Q: The target is a bacterial arsenate reductase, an enzyme that reduces arsenate to arsenite, and the binder is a nanobody.

Target sequence: MKATIWHNPKCGTSRKTLAILEETPGVEVEVVEYLKTPPSAEKLAQLYKDAGITPQAGLRTRGTDAIERGLPEASDADVLAAMSAEPILIERPLVETDKGVRLCRPQEKVAEIL

Starting nanobody: EVQLVESGGGLVQPGGSLRLSCAASGFQIHIFGMSWVRQAPGKGLEWIGRIQVGEPPKYNPSLESLVTISRDNSKNTLYLQMNSLRAEDTATYYCARLDYDDSTGGYRPAYWGQGTTVTVSS

The predicted pose of the binder on its target:
Amino acid sequence: MKATIWHNPKCGTSRKTLAILEETPGVEVEVVEYLKTPPSAEKLAQLYKDAGITPQAGLRTRGTDAIERGLPEASDADVLAAMSAEPILIERPLVETDKGVRLCRPQEKVAEIL
Amino acid sequence: EVQLVESGGGLVQPGGSLRLSCAASGFQIHIFGMSWVRQAPGKGLEWIGRIQVGEPPKYNPSLESLVTISRDNSKNTLYLQMNSLRAEDTATYYCARLDYDDSTGGYRPAYWGQGTTVTVSS
């Protein structure tokens, strides 16, 4: 099974999620450091759709200017564009497997797609 | 179905050592936080400690020198090693899986084993 994680190594939840994936037998892990390689707005739209959440639910509000900019009240298109342009706005970690996508906060939500 | 089954309890002399096991089924033990809790006869629950991915085990400070929590992911099993046992360590010992509760924003025991009884007596 292949798992892709959009990872921030400075985030405790992201590190714990990666450790779970690495310790799960039969999982091949692809790590994308999304702050260095930002996902496109189109990729983010697909990830949130497959996770069953809105782009707004994927905003990192703590420690960013998302609320000040009104992004929680903005359109899906505006939020996705902002995230792709400024990936610090993306809540982490997102994980994708052939069983779906989850925003793994807390880290054990990854169990739902393994 | 999530199940936890403790074993390894019994009668032990003061100063002795004992290792308890908690066999997990219905989930992979490395994914979730796990804890040990005990209940002495006629007393309330006493937290022993927990283990979680990416962190060293955390213990009740009053027990930290006497206990070690570990797990073997290949056997899907949690362990509690107890040393220098005393009569006051007589209790039923439970393992529990910790689940995140969105309503409180915290972790709490969500699944419990049936317990295994340890009696420390000469």

Where do they meet?

A: The nanobody covers a helical stretch of the target around Lys16, Ala19, Ile20 and Glu23, the loop after it at Thr24, and a second segment that includes Pro106, Glu108 and Ala111. Numbering runs sequentially along each chain, with no antibody scheme. All structures and effects on binding here are computed, not measured.

Q: What comes of mutating the nanobody's Gln52 to Arg and Asp99 to Glu?

A: The mutant scores below the start, which remains the working design. Position 52 in CDR2 only grazes target Lys16 and Gln107 either way, and position 99 in CDR3 makes no lasting contact. Binder Ile31 loses its packing on target Glu108. Arginine may be unwelcome near a lysine, but neither mutation is tested alone.

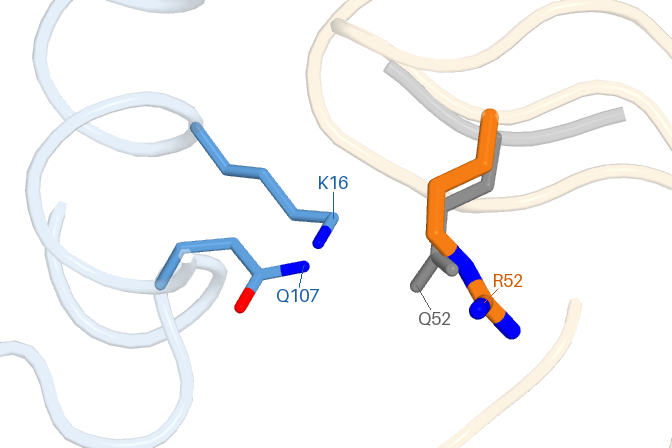
Gln52 to Arg near target Lys16 and Gln107, with the old side chain gray, the new one orange and target residues blue. Dashes in these pictures mark polar contacts in a single prediction; some don't hold up in repeat predictions, and the text doesn't count them.

Q: And Asp102 to Glu, in CDR3?

A: It ranks far higher and becomes the working design. The side chain keeps its charge and grows by one carbon, but neither version touches the target consistently, so the contacts do not explain the gain.

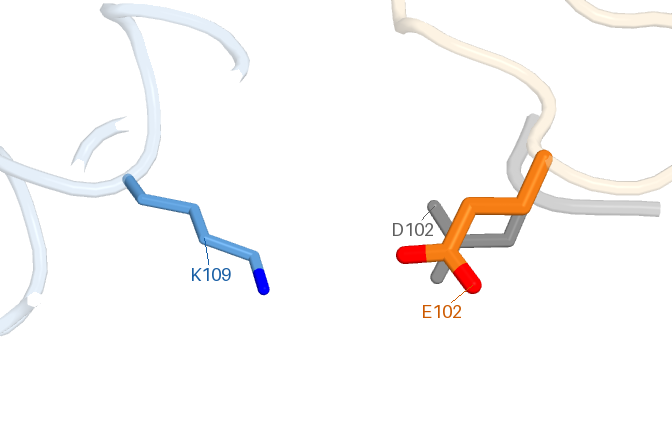
Asp102 to Glu, shown with target Lys109.

Q: How does His30 to Ile fare in CDR1?

A: It ranks lower and is dropped. Histidine rests against target Ile20, Glu23 and Thr24, hydrogen bonding to Thr24 and the backbone of Ile20. Isoleucine has no polar side-chain atoms and retains only the packing on Glu23. The lost bonds and poorer fit probably account for the decline.

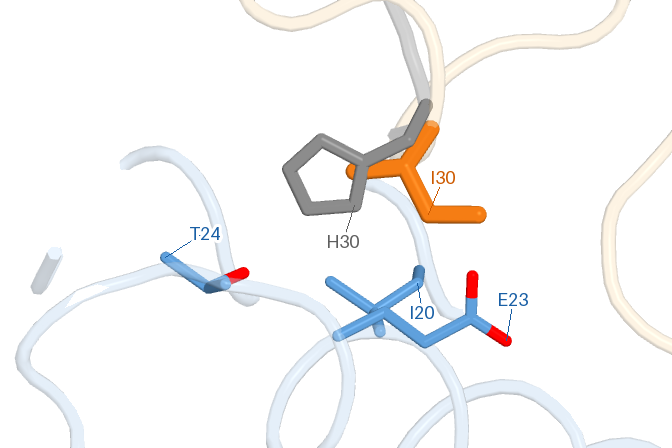
His30 to Ile beside target Ile20, Glu23 and Thr24.

Q: What about Glu55 to Trp, in CDR2?

A: That scores far below the working design. Both residues lie against target Lys16, but only glutamate can form a salt bridge with it. New contacts appear elsewhere: binder Val53 and Arg71 reach target Glu23, and binder Tyr107 hydrogen bonds to target Gln107. These apparently cannot replace the lost charge pair.

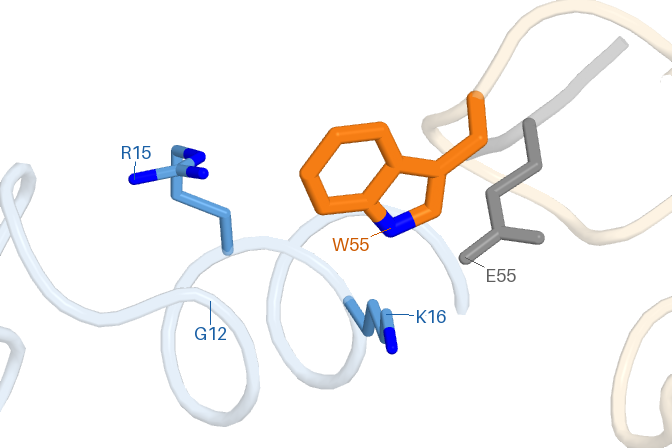
Glu55 to Trp with target Gly12, Arg15 and Lys16.

Q: Suppose Gln52 to Glu comes with Thr104 to Asp?

A: The ranking is about level, so neither is kept. Glu52 turns a glancing contact with target Lys16 into a salt bridge, and binder Arg71 forms another with target Glu23. Position 104 in CDR3 has no stable contact before or after. Extra salt bridges need not improve predicted binding, perhaps because charged groups must shed water to pair.

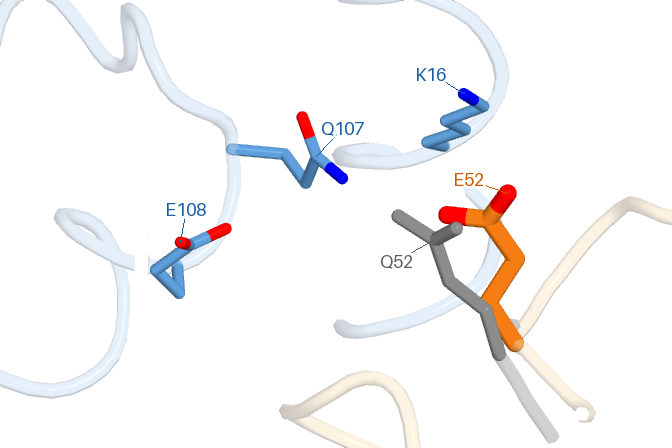
Gln52 to Glu with target Lys16, Gln107 and Glu108.

Q: And Gln52 to Glu paired with Gln28 to His?

A: This mutant ranks far lower. In CDR1, Gln28 brushes target Thr24 and Pro25, whereas His28 holds no contact. Glu52 now only skims target Lys16, without a salt bridge, and binder Val53 loses target Ala19. The contrast with the previous mutant casts suspicion on His28, though Asp104 is also absent here.

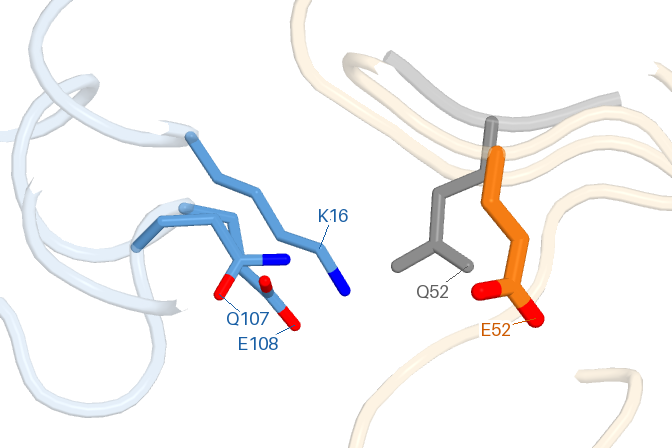
Gln52 to Glu near target Lys16, Gln107 and Glu108.

Q: What happens with Phe32 to Leu plus Glu55 to Trp?

A: The pair scores far below the working design. Leucine in CDR1 still leans on target Glu108, as phenylalanine does. Trp55 again gives up the salt bridge to target Lys16, with the same gains elsewhere. Since that mutation causes a large drop alone, this says little about leucine.

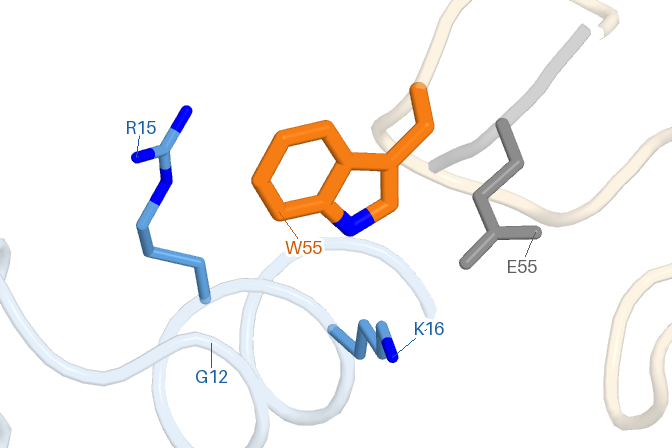
Glu55 to Trp beside target Gly12, Arg15 and Lys16.

Q: Where does Tyr100 to Phe place?

A: Lower than the working design. Either ring packs from CDR3 onto target Pro106, a common pairing of aromatic and proline rings. Only the hydroxyl is removed, so it seems to contribute, although no contact shows how.

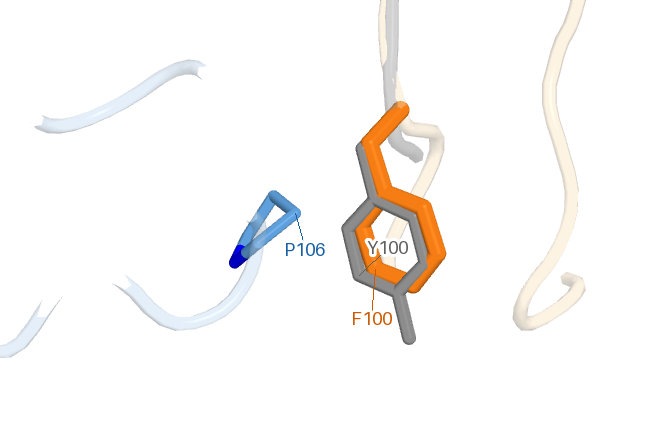
Tyr100 to Phe next to target Pro106.

Q: What does Val53 to Glu do in CDR2?

A: It ranks far lower. Valine sits against target Lys16, Ala19 and Ile20, a largely nonpolar surface if the lysine's carbon chain is included. Glutamate keeps Ala19 and Ile20 but leaves Lys16 and comes close to target Glu23. Repulsion between the acids, and a charge on a hydrophobic patch, are the likely costs.

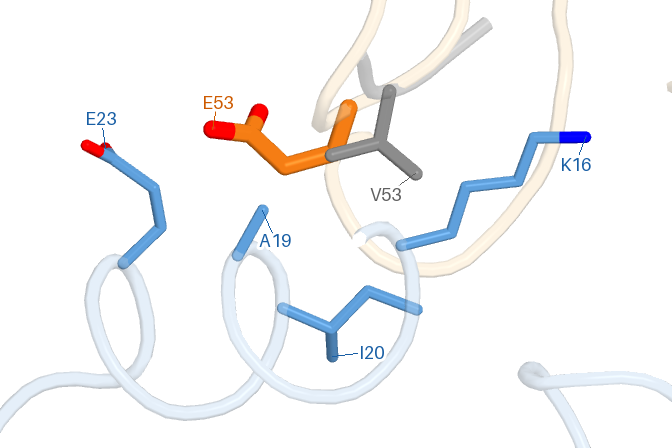
Val53 to Glu among target Lys16, Ala19, Ile20 and Glu23.

Q: How about Ile31 to Met with Tyr100 to Ile?

A: Together they score far below the working design. Beforehand, Ile31 in CDR1 spans both parts of the site, touching target Ile20, Glu108 and Ala111, while Tyr100 covers target Pro106. The mutant cannot be placed reliably on the target, so its contacts are unknown. Losing the branched shape at 31, the ring at 100, or both could be responsible.

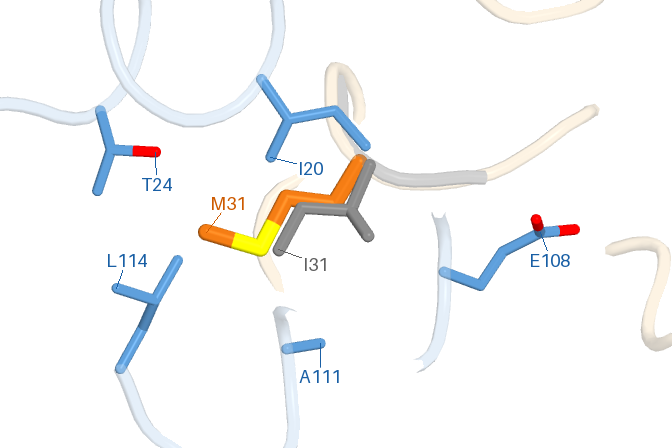
Ile31 to Met with target Ile20, Thr24, Glu108, Ala111 and Leu114.

Q: And Gln28 to Tyr alongside Glu55 to Asn?

A: That combination ranks lower. Tyrosine settles against target Thr24 and Pro25, which glutamine only brushes, but neutral Asn55 loses the salt bridge and hardly reaches target Lys16. Binder Val53 also trades target Ala19 for Gln107. The missing charge pair plausibly outweighs the added packing, though the effects cannot be separated.

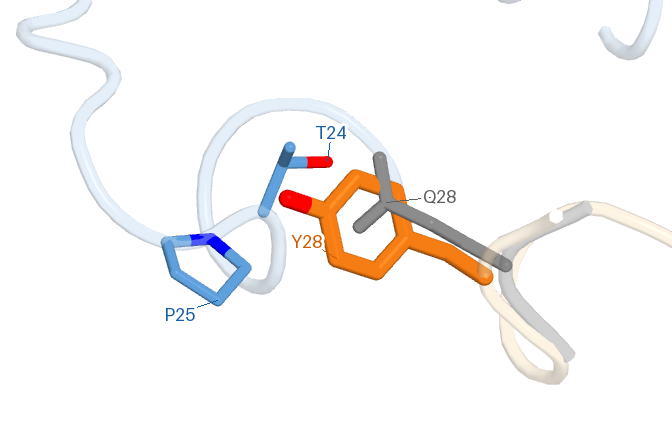
Gln28 to Tyr beside target Thr24 and Pro25.

Q: What follows from Glu55 to Gln and Tyr100 to His?

A: The mutant scores far below the working design. Glutamine has nearly the shape of glutamate without its charge, and the salt bridge to target Lys16 fades to a faint touch. Histidine still meets target Pro106, with a smaller, more polar ring. Either change may contribute.

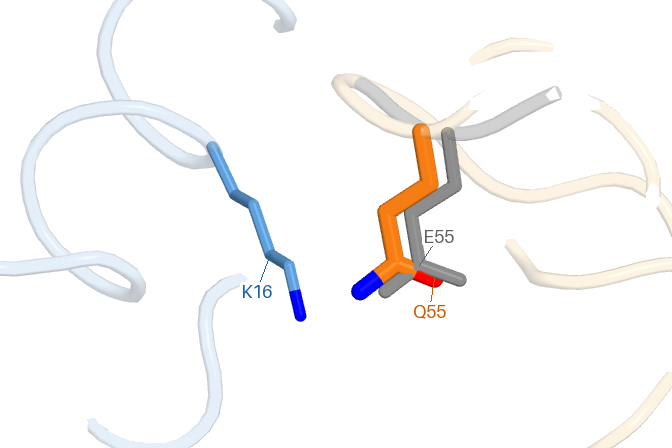
Glu55 to Gln near target Lys16.

Q: What about Ile31 to Asn on its own?

A: It ranks far lower. Isoleucine's packing on target Ile20, Glu108 and Ala111 gives way to a complex with no dependable arrangement. Asparagine is similar in size but polar, which suggests that hydrophobic contact here helps anchor the nanobody.

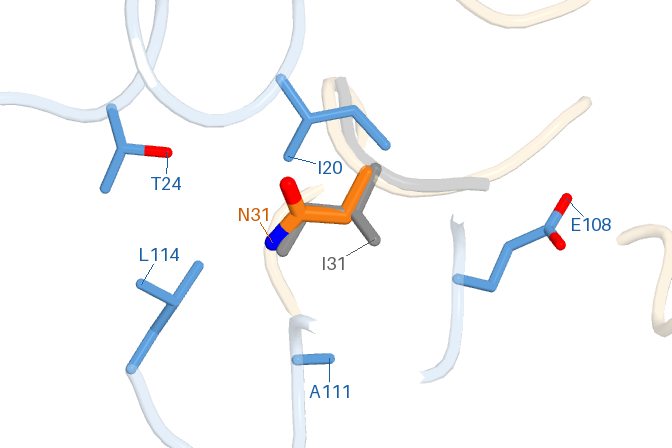
Ile31 to Asn, laid onto the working design's pose, with target Ile20, Thr24, Glu108, Ala111 and Leu114.

Q: How do Gly54 to Leu and Glu102 to Tyr fare together?

A: They score far above the working design, and both are carried forward. Neither old residue has a lasting contact. Now Leu54 in CDR2 lies along target Arg15, Lys16 and Ala19, while its neighbour Val53 lets go of Ala19. Tyr102 joins binder Tyr100 on target Pro106. Added packing on both parts of the site probably helps, but neither mutation can take the credit alone.

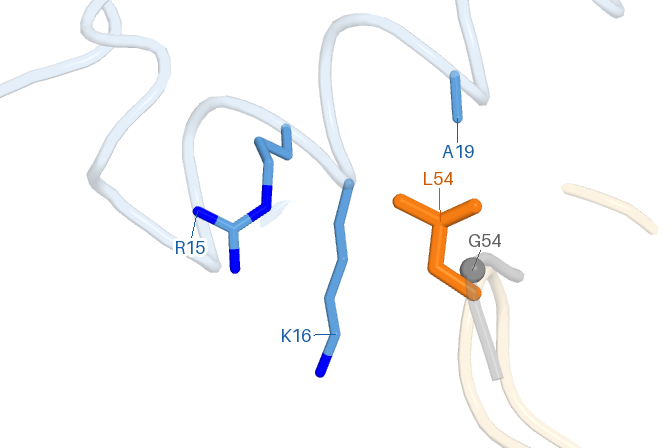
Gly54 to Leu with target Arg15, Lys16 and Ala19.

Q: From there, what of Phe32 to Trp with Val53 to Met?

A: This ranks far lower than the new working design. Phe32 touches target Glu108 and Ala111, but tryptophan keeps only Glu108. Methionine stays on target Ile20 and exchanges Lys16 for Ala19 and Glu23, while binder Asn73 gains a hydrogen bond to that same Glu23. One or both larger side chains may disturb a close fit.

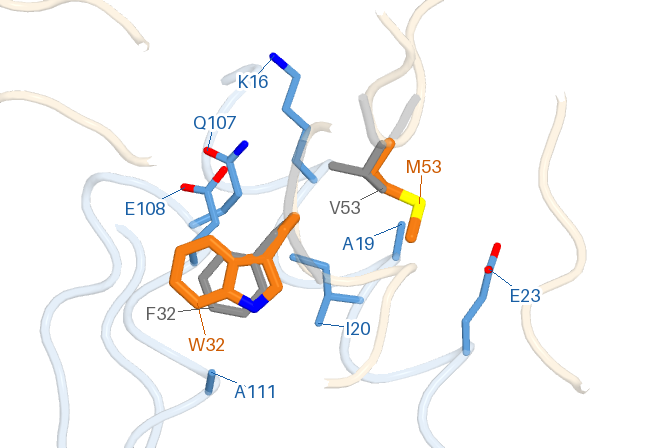
Val53 to Met and Phe32 to Trp with target Lys16, Ala19, Ile20, Glu23, Gln107, Glu108 and Ala111.

Q: And Glu55 to Ser with Tyr107 to Arg?

A: The mutant scores far below the working design. It removes the acid that pairs with target Lys16, along with the CDR3 tyrosine that packs against and hydrogen bonds to target Glu108. Arginine could in principle pair with that glutamate, but the modelled placement is too uncertain to show new contacts or to apportion the loss.

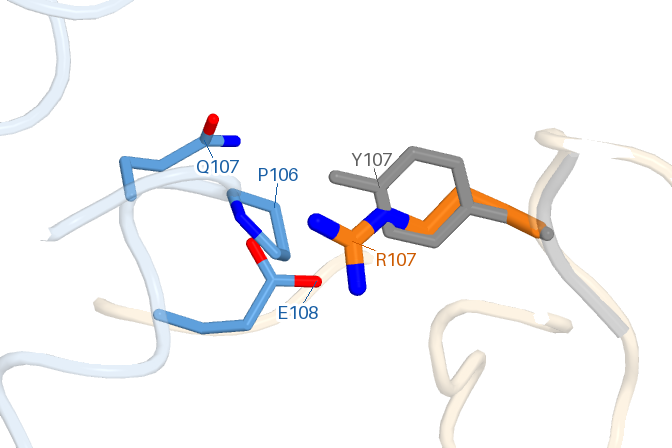
Tyr107 to Arg, laid onto the working design's pose, with target Pro106, Gln107 and Glu108.

Q: Which design ranks highest overall?

A: The one that differs from the start by Gly54 to Leu and Asp102 to Tyr, the latter by way of glutamate. It scores far above the start, and its interface is predicted with confidence.

Its sequence: EVQLVESGGGLVQPGGSLRLSCAASGFQIHIFGMSWVRQAPGKGLEWIGRIQVLEPPKYNPSLESLVTISRDNSKNTLYLQMNSLRAEDTATYYCARLDYDYSTGGYRPAYWGQGTTVTVSS

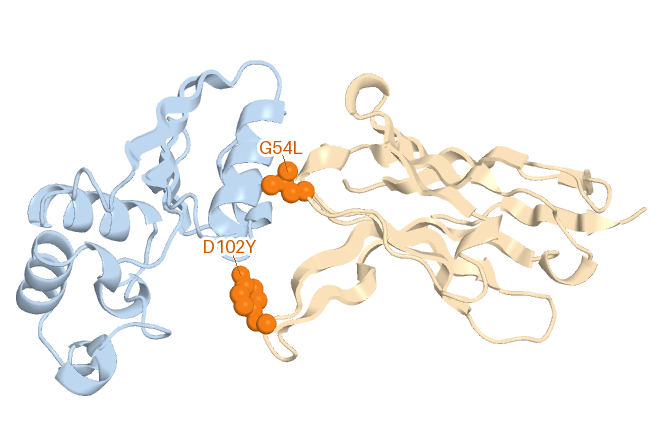
The whole final complex, with the target pale blue, the nanobody pale orange, and its Leu54 and Tyr102 side chains as orange spheres.

Q: So what does this target want from a binder?

A: The predictions favor close packing across both parts of the site, supported by well-placed polar contacts. In CDR1, that means His30 hydrogen bonding to target Thr24 and the Ile20 backbone, hydrophobic Ile31 bridging target Ile20 and Ala111, and Phe32 against target Glu108 and Ala111. In CDR2, they favor compact, nonpolar Val53 and negatively charged Glu55 paired with target Lys16. In CDR3, they favor Tyr100 on target Pro106 and Tyr107 hydrogen bonded to target Glu108. Aliphatic Leu54 and aromatic Tyr102 are favored as a pair, and the evidence for Phe32 and Tyr107 likewise comes only from double mutants.

The predictions argue against removing the charge at 55, the hydrogen bonds at 30 or the hydroxyl at 100. They also disfavor a polar residue at 31, an acid at 53 beside target Glu23, and enlarging 32 and 53 together.